# Fitting a minibinder to a cyanobacterial sugar transporter

The target is a sugar transporter from Cyanophyceae.

Target sequence: MTLLRLKPVGKRWVAPLPLLLALGLSSPTLPIAAAELRREAIAQAGPSSTGFETTLQDDAYILGSGDGLSLRFLAVEDLSGPLEILNDGTASLPLLGSVMLSGLTLSQASLWLETLYKNQLQRPDLLLSVVRPRPLRIAVVGEVERPGLYTLTTSEASTTQASVSISGPPTLVDAIQKAGGITSMANLQRVVVQRRLPGADSRFKRTRVDLLALVRDGDQLQNPLLFDGDTIKLERVAQEDASNSAKLAVTTLAPTQITVNVIGEVKSPGRLQVPASTPLMQAILAAGGVETWRAKTSQLELVRINRNGSAMRRQYRLDYNQGVSTASNPPLVDGDTVIVNRSRYAISADAIGAVSQPLSGLVNVLTLFRLLDSNN

Starting minibinder: MSDKDKAMKIFLDGFKEQYLFSWDWEDPDEGLNLTKEQEVEYQAKEAKKEYPEATEKHLEYFRKELKKAIS

Structure prediction before any mutation:
């Protein structure tokens, strides 16, 4: 009867404010257990209240709508196959039809399915696993470079797709990195994770995380797993922390990859995904390098829109013999535009034999120039 | 024990596990700083809303198991 109802996620931030409403979350279940982290931080003589000092993610994982599963029967391989939990919390199962799975752990769902299959099979031994976890919708607010709502996945498969996507469940650090990293004004000792309790009520709980302990001491208990609908808030300090630990935290929590634009006289102009701090010259090489006779290699331009909305434009000379240098081969920042202008030779050749062929990158350059000029 | 009773207990255990991930975190609304006994009763009411077909015997099972887990 309750299978079609979306469970609202409650809200809790900062006493005494009773609400930031996080209604509209679709999943009645939370994907990953974090109880282990709380217990170890408090280490009391009380009983082992949760019993989930989980060693495997699947044992703690609560199934929800949108999860992709794999069902394997040990004795009857023909019945094995993929499942998906639908919006109503049910999955379509061979021989059983529609079965409610949302809200159960993987272990509970396996036990439930074995019980149901006893009516159909003499040996209903099965393995149930999560192969495509549902995306997590996380809010990151406060002192991050790009506050907002983010969709995180449990594996890098949705973003990297390659041979190696070995990432585990999304963590606090993953969300902060997705939001562009911390600002220099972030209070690293007052990072709040707020999580909704199950049920129809809008009840929340919150925990405080010390990112300095994570960064300085490697305290992995300060990097909790995230659940769908979690909110992460980084508070502002009154005064910037100039310590080496704070500087290390900014670097450590920064995104690992950035998006840059390379336009003009390069072989493959466009948006590029490159490692963070990729030098200007390496970004040009990643775009296929310059066309030697067409490019004005003495006039490479770097355009950057600063966080306050102002723009910076600087000229550089192509010199592959230079390492990383603030003066000649600077590291790039997310959103930078690199412009390789045409040489006088290429301008003349195009004028003699060309029809109008506006490059899409050239149009963008003119737009940027007008923006830069207007901001002065 | 009937199949319906077994099913209800399984789903109530699932509801319990969902709560247990964060049960000992801070409550930002200080007016809801409940005792453990109050938490058990609060969550039993929420479980009944989620599974209206739960009988009082099912809810006593839920209270017992949750109380055991957070004690």
């Amino acid at each position: 009867m309750t299978l079609l109802r979306l469970k609202p996620v409650g809200k809790r931030w900062v006493a005494p404010l009773p609400l930031l409403l996080a209604l509209g979350l679709s999943s009645p279940t939370l994907p990953i257990a974090a109880a282990e982290l709380r217990r170890e931080a408090i280490a009391q003589a009380g009983p082992s209240s949760t019993g989930f000092e989980t060693t495997l993610q699947d044992d703690a994982y609560i199934l929800g709508s949108g999860d992709g599963l794999s069902l394997r029967f040990l004795a009857v391989e023909d019945l094995s196959g993929p499942l998906e939990i639908l919006n109503d919390g049910t999955a379509s199962l061979p021989l059983l039809g529609s079965v409610m799975l949302s809200g159960l752990t993987l272990s509970q769902a396996s036990l439930w399915l074995e019980t149901l299959y006893k009516n159909q099979l003499q040996r209903p031994d099965l393995l149930l696993s999560v192969v495509r976890p549902r995306p997590l919708r996380i809010a990151v607010v406060g002192e991050v470079e790009r506050p907002g709502l983010y969709t995180l996945t449990t594996s890098e498969a949705s973003t990297t797709q390659a041979s190696v996507s070995i990432s585990g469940p999304p963590t606090l650090v993953d969300a902060i990195q997705k939001a562009g990293g911390i600002t220099s004004m972030a209070n690293l000792q007052r990072v709040v994770v707020q999580r909704r309790l199950p049920g129809a009520d809008s009840r929340f709980k919150r925990t405080r995380v010390d990112l300095l302990a994570l960064v300085r001491d490697g305290d992995q208990l300060q990097n909790p797993l995230l659940f769908d609908g979690d909110t992460i808030k980084l508070e502002r300090v009154a005064q910037e922390d100039a310590s080496n630990s704070a500087k290390l935290a900014v670097t450590t929590l920064a995104p690992t990859q950035i998006t840059v634009n390379v336009i003009g006289e390069v072989k493959s102009p466009g948006r590029l995904q490159v490692p963070a701090s990729t030098p200007l010259m390496q970004a040009i090489l990643a775009a296929g390098g310059v066309e030697t006779w067409r490019a004005k290699t003495s006039q490479l331009e770097l355009v950057r829109i600063n966080r306050n909305g102002s723009a910076m434009r600087r000229q550089y000379r192509l010199d592959y013999n230079q390492g990383v240098s603030t003066a000649s081969n600077p590291p790039l920042v997310d959103g930078d535009t690199v412009i390789v202008n045409r040489s006088r030779y290429a301008i003349s050749a195009d004028a003699i034999g060309a029809v109008s062929q506006p490059l899409s990158g050239l149009v963008n350059v003119l737009t940027l120039f007008r923006l830069l000029d207007s901001n002065n | 024990m009937s199949d319906k009773d077994k099913a209800m207990k399984i789903f109530l255990d699932g509801f319990k596990e969902q709560y247990l991930f964060s049960w000992d975190w801070e409550d930002p609304d200080e007016g809801l700083n409940l005792t453990k006994e109050q938490e058990v009763e609060y969550q039993a009411k929420e479980a009944k809303k989620e599974y209206p077909e739960a009988t009082e015997k099912h809810l006593e099972y839920f209270r017992k198991e949750l109380k055991k887990a957070i004690s």

All structures here are predicted, and every outcome is computed from them rather than measured.

## The second helix and the loops

The first candidate, Tyr42Trp + Gln43Met, improves the modelled interface. On the binder's second helix, Trp42 still lies against target Arg203 but gives up tyrosine's hydrogen bond to target Asp201. Met43 settles onto target Pro198, which glutamine only grazed. Better nonpolar packing may explain the gain, though neither substitution is tested alone. Both are carried forward.

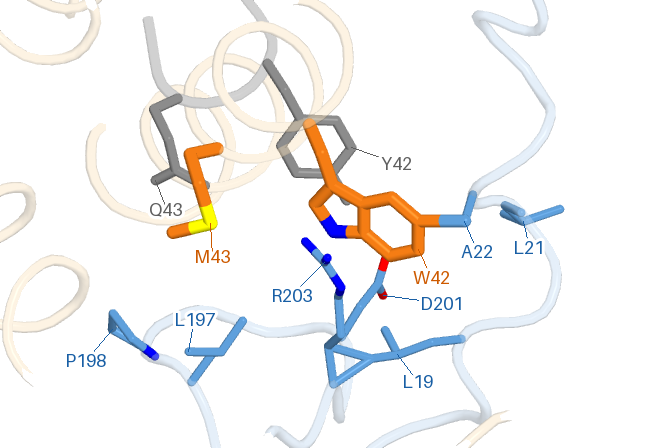
Tyr42Trp + Gln43Met near target Pro198, Asp201 and Arg203, with old side chains gray, new ones orange and target residues blue. In every panel, a dashed line is a polar contact in that particular model; the discussion ignores those that don't recur across predictions.

Glu53Ser leaves predicted binding essentially unchanged and is not kept. Neither side chain at this loop position makes a lasting contact with the target.

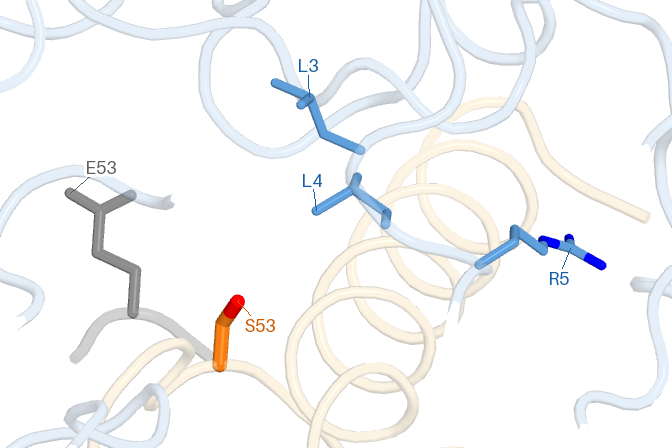
Glu53Ser, with target Leu3, Leu4 and Arg5.

Glu26Asp + Glu53Val is a far poorer predicted binder, with no reliable placement on the target. In the best design so far, the binder's loop residue Glu26 pairs its backbone with target Arg206 and forms a salt bridge to target Arg208. The shorter aspartate may not reach as well, but there are no new contacts to check, and Val53 could contribute.

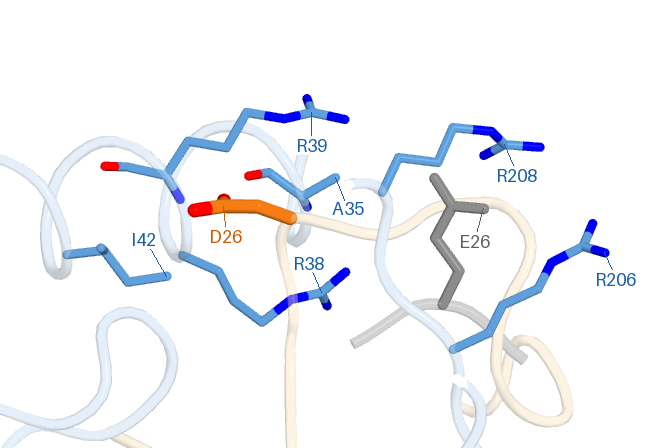
Glu26Asp laid onto the earlier pose, near target Arg206 and Arg208.

## The first helix and the contact at target Asp201

Phe21Gln is expected to enhance affinity. At the end of the binder's first helix, phenylalanine rests against target Ala60, Ile62 and Phe227. Glutamine keeps the Phe227 contact, and its backbone hydrogen-bonds to target Arg195. As the binder shifts, its Ser22 meets target Lys205, Asp27 replaces Glu26 as the backbone partner of target Arg206, and Glu26 loses its salt bridge. A slimmer, polar side chain may allow a better overall fit. Gln21 is kept.

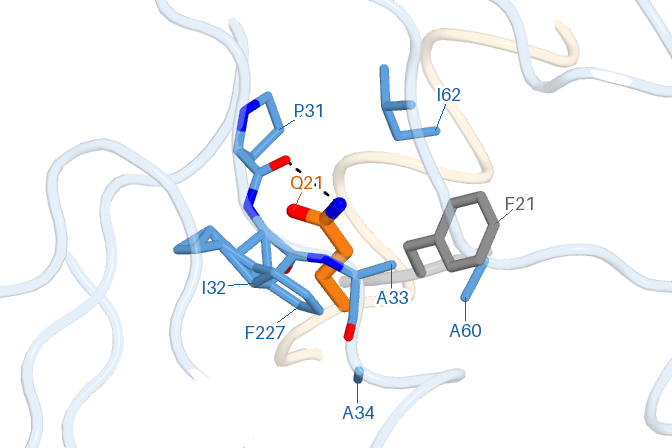
Phe21Gln, with target Ala60, Ile62 and Phe227.

With Glu17Gly, the modelled interface is about as good as before. Glycine gives up the first helix's contact with target Thr105, suggesting that this contact adds little. Glu17 stays.

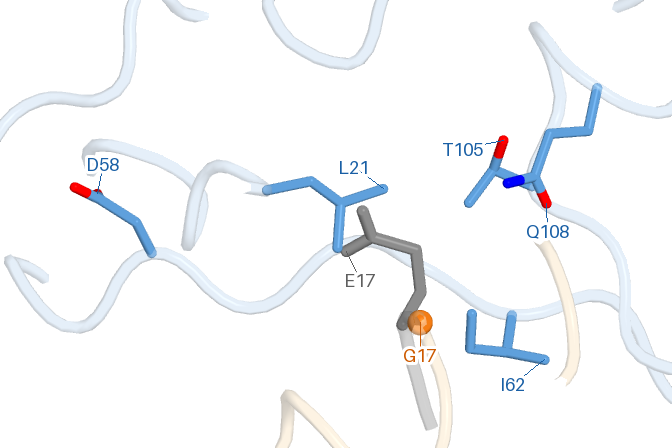
Glu17Gly, with target Thr105 and Gln108.

Gln21Asp + Glu46Gln reduces predicted binding. Binder Gln46 preserves the hydrogen bonds to the backbone of target Ala200 and Asp201, and replaces a like-charge encounter with Asp201 by another hydrogen bond. That looks favorable, so suspicion falls on Asp21, which still touches target Phe227 but loses the bond to target Arg195. Several loop contacts also disappear, and the two effects cannot be separated.

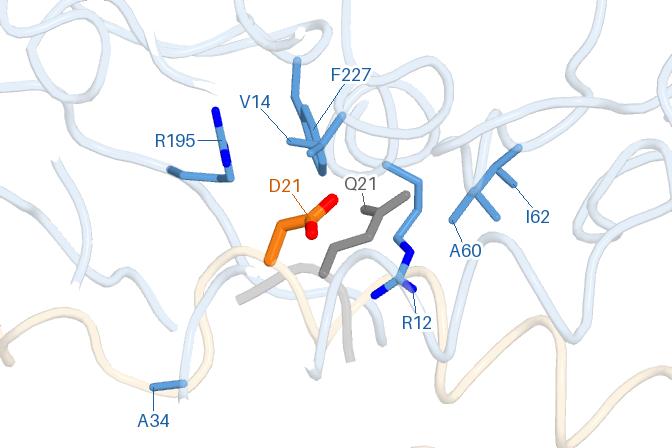
Gln21Asp, with target Ala60, Arg195 and Phe227.

With Gly14Ile + Glu46Asn, the modelled interface deteriorates sharply, and no dependable bound arrangement emerges. Binder Gly14 skims target Gly103, Leu104 and Gln108, so a branched isoleucine might crowd that surface. Asn46 might also be too short for glutamate's hydrogen bonds to the target backbone. Either or both could be responsible.

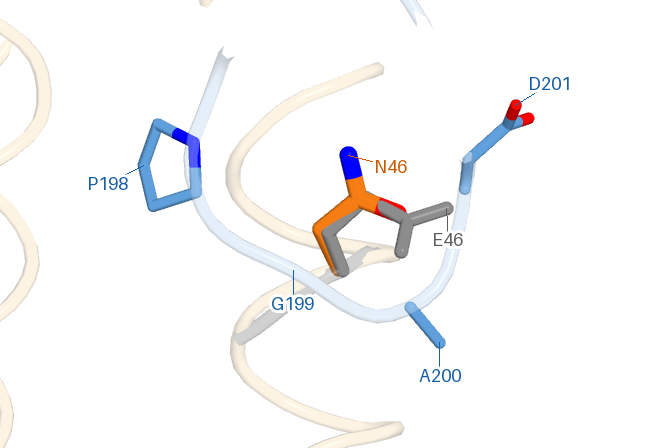
Glu46Asn laid onto the earlier pose, beside target Ala200 and Asp201.

## The connecting loop and its flanking helices

Asp3Ile + Ser22Ala makes no appreciable difference to predicted binding and is set aside. Binder Asp3 only brushes target Leu17, and isoleucine finds no steady partner. In the loop, Ala22 keeps serine's contact with target Arg195 but not with Lys205, apparently at little cost.

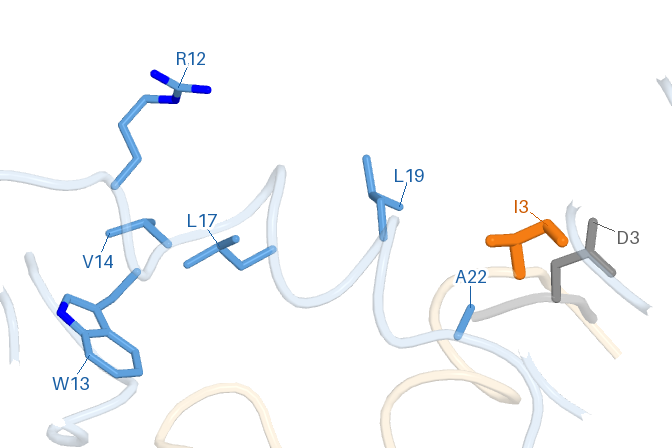
Asp3Ile, with target Trp13, Val14 and Leu17.

Gln21Leu + Ser22Phe is greatly inferior by the score. Binder Leu21 retains target Phe227 but loses the backbone bond to target Arg195. Phe22 extends serine's contacts to target Arg196 and Leu197, while the binder's loop rearranges and its Asp27 leaves target Arg206. The added bulk may force a poorer fit: touching more residues need not help.

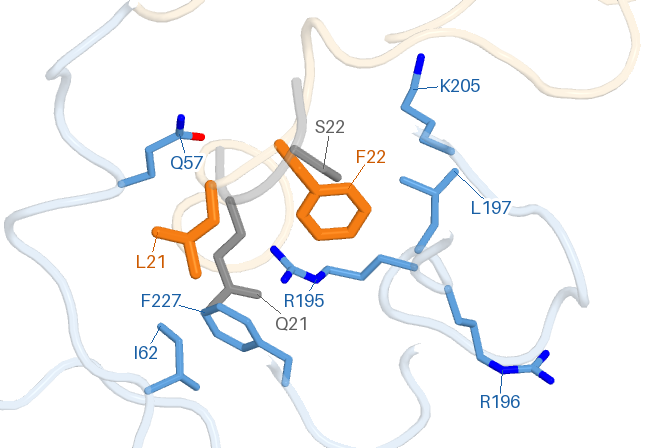
Gln21Leu + Ser22Phe, with target Arg195, Leu197, Lys205 and Phe227.

Met43Thr + Glu53Gln is expected to reduce affinity. The short threonine loses methionine's contact with target Pro198, and its branched shape is generally less suited to a helix. Binder position 53 remains out of contact and tolerates serine, so Thr43 is the likelier cause, although loop contacts change too.

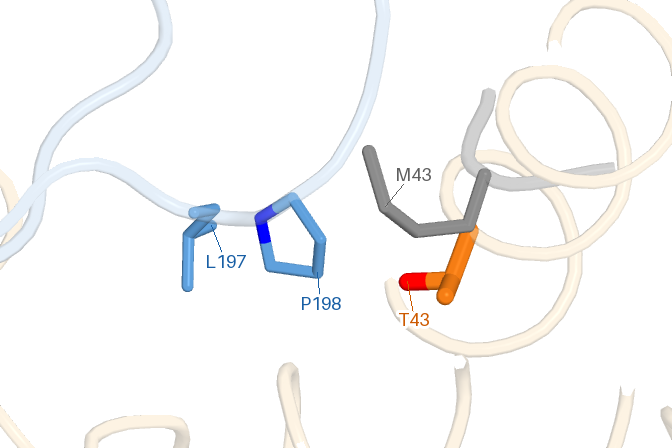
Met43Thr, with target Leu197 and Pro198.

Glu26Ile + Glu46Asn reduces predicted binding by a wide margin. Binder Glu26, now only lightly touching target Arg206 through Arg208, becomes an isoleucine with no steady contact, and neighboring Asp27 and Pro28 let go of Arg206. Asn46 scarcely reaches target Asp201 and loses the hydrogen bonds to the target backbone. This supports a need for length at position 46, without clearing Ile26.

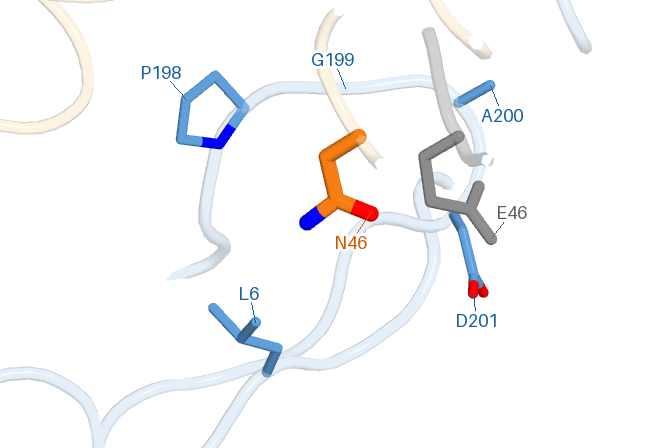
Glu46Asn, with target Gly199, Ala200 and Asp201.

Glu17Ser + Pro28Ala gives a better predicted binder. Ser17 trades glutamate's contact with target Thr105 for a hydrogen bond to target Gln108. Pro28 lies against target Arg190 and Arg206 through Arg208, whereas Ala28 touches target Phe204 and Arg206 and pairs its backbone with Phe204. Alanine has the backbone NH that proline lacks, which may enable this pairing.

Binder Ile10 also gains target Leu111, and Trp25 and Glu26 recover backbone bonds to target Lys205 and Arg206. Those bonds also return in the poorer Met43Thr + Glu53Gln candidate, so they do not guarantee a gain. Both substitutions are carried forward, with their separate contributions unresolved.

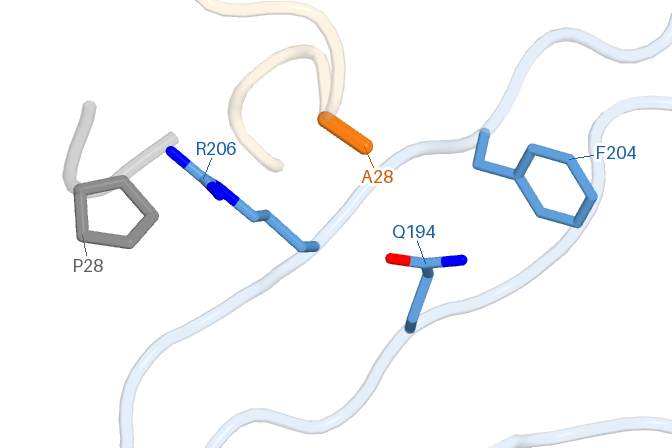
Pro28Ala, with the old binder laid onto the new pose near target Gln194, Phe204 and Arg206.

With Ser17Arg + Gln21Glu, the modelled interface deteriorates. Arg17 still hydrogen-bonds to target Gln108, but the first helix loses other contacts with target Gln108, Leu111 and Trp112. Glu21 keeps target Phe227 while losing glutamine's bonds to target Ala60 and Arg195. Glutamate's side chain cannot donate a hydrogen bond to a backbone carbonyl, which may explain the Ala60 loss; arginine's bulk could matter too.

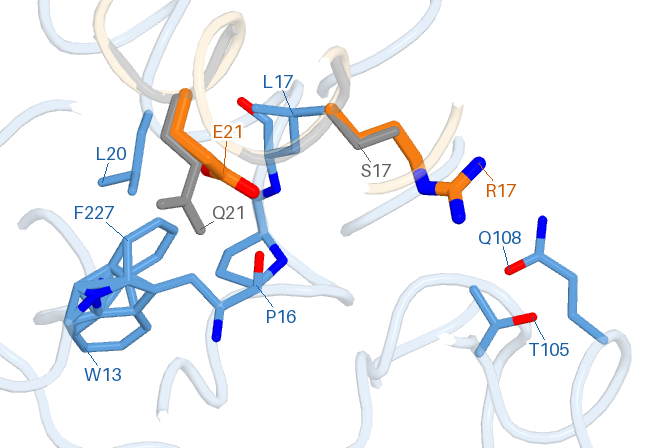
Ser17Arg + Gln21Glu, with the old binder laid onto the new pose near target Thr105, Gln108 and Phe227.

## The whole interface

The best design overall carries Glu17Ser + Phe21Gln + Pro28Ala + Tyr42Trp + Gln43Met. It is a far better predicted binder than the start, with a confidently modelled interface.

Final sequence: MSDKDKAMKIFLDGFKSQYLQSWDWEDADEGLNLTKEQEVEWMAKEAKKEYPEATEKHLEYFRKELKKAIS

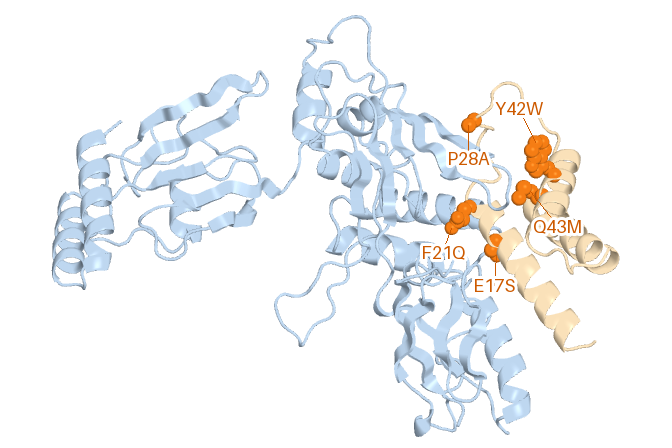
The final complex, with the target pale blue, the binder pale orange and side chains that differ from the start as orange spheres.

In the predictions, binder Ala7, Ile10 and Phe11 cover a nonpolar patch around target Leu104 and Trp112, while Phe15, Gln18 and Tyr19 surround target Pro198. Binder Trp25 lies across the target's strands, and acidic Glu26, Asp27, Glu30 and Glu39 meet the basic stretch from target Arg203 to Arg208. Of these binder positions, only 26 is varied.

The predictions favor neutral, polar glutamine at binder position 21, a small residue at 22, serine at 17 together with alanine at 28, and tryptophan at 42 together with long, nonpolar methionine at 43. Position 46 appears to need a polar side chain long enough to reach the target backbone. On the less certain evidence of paired substitutions, they disfavor acids at 21, bulk at 14 or 22, shorter side chains at 43 or 46, and aspartate or isoleucine in place of Glu26.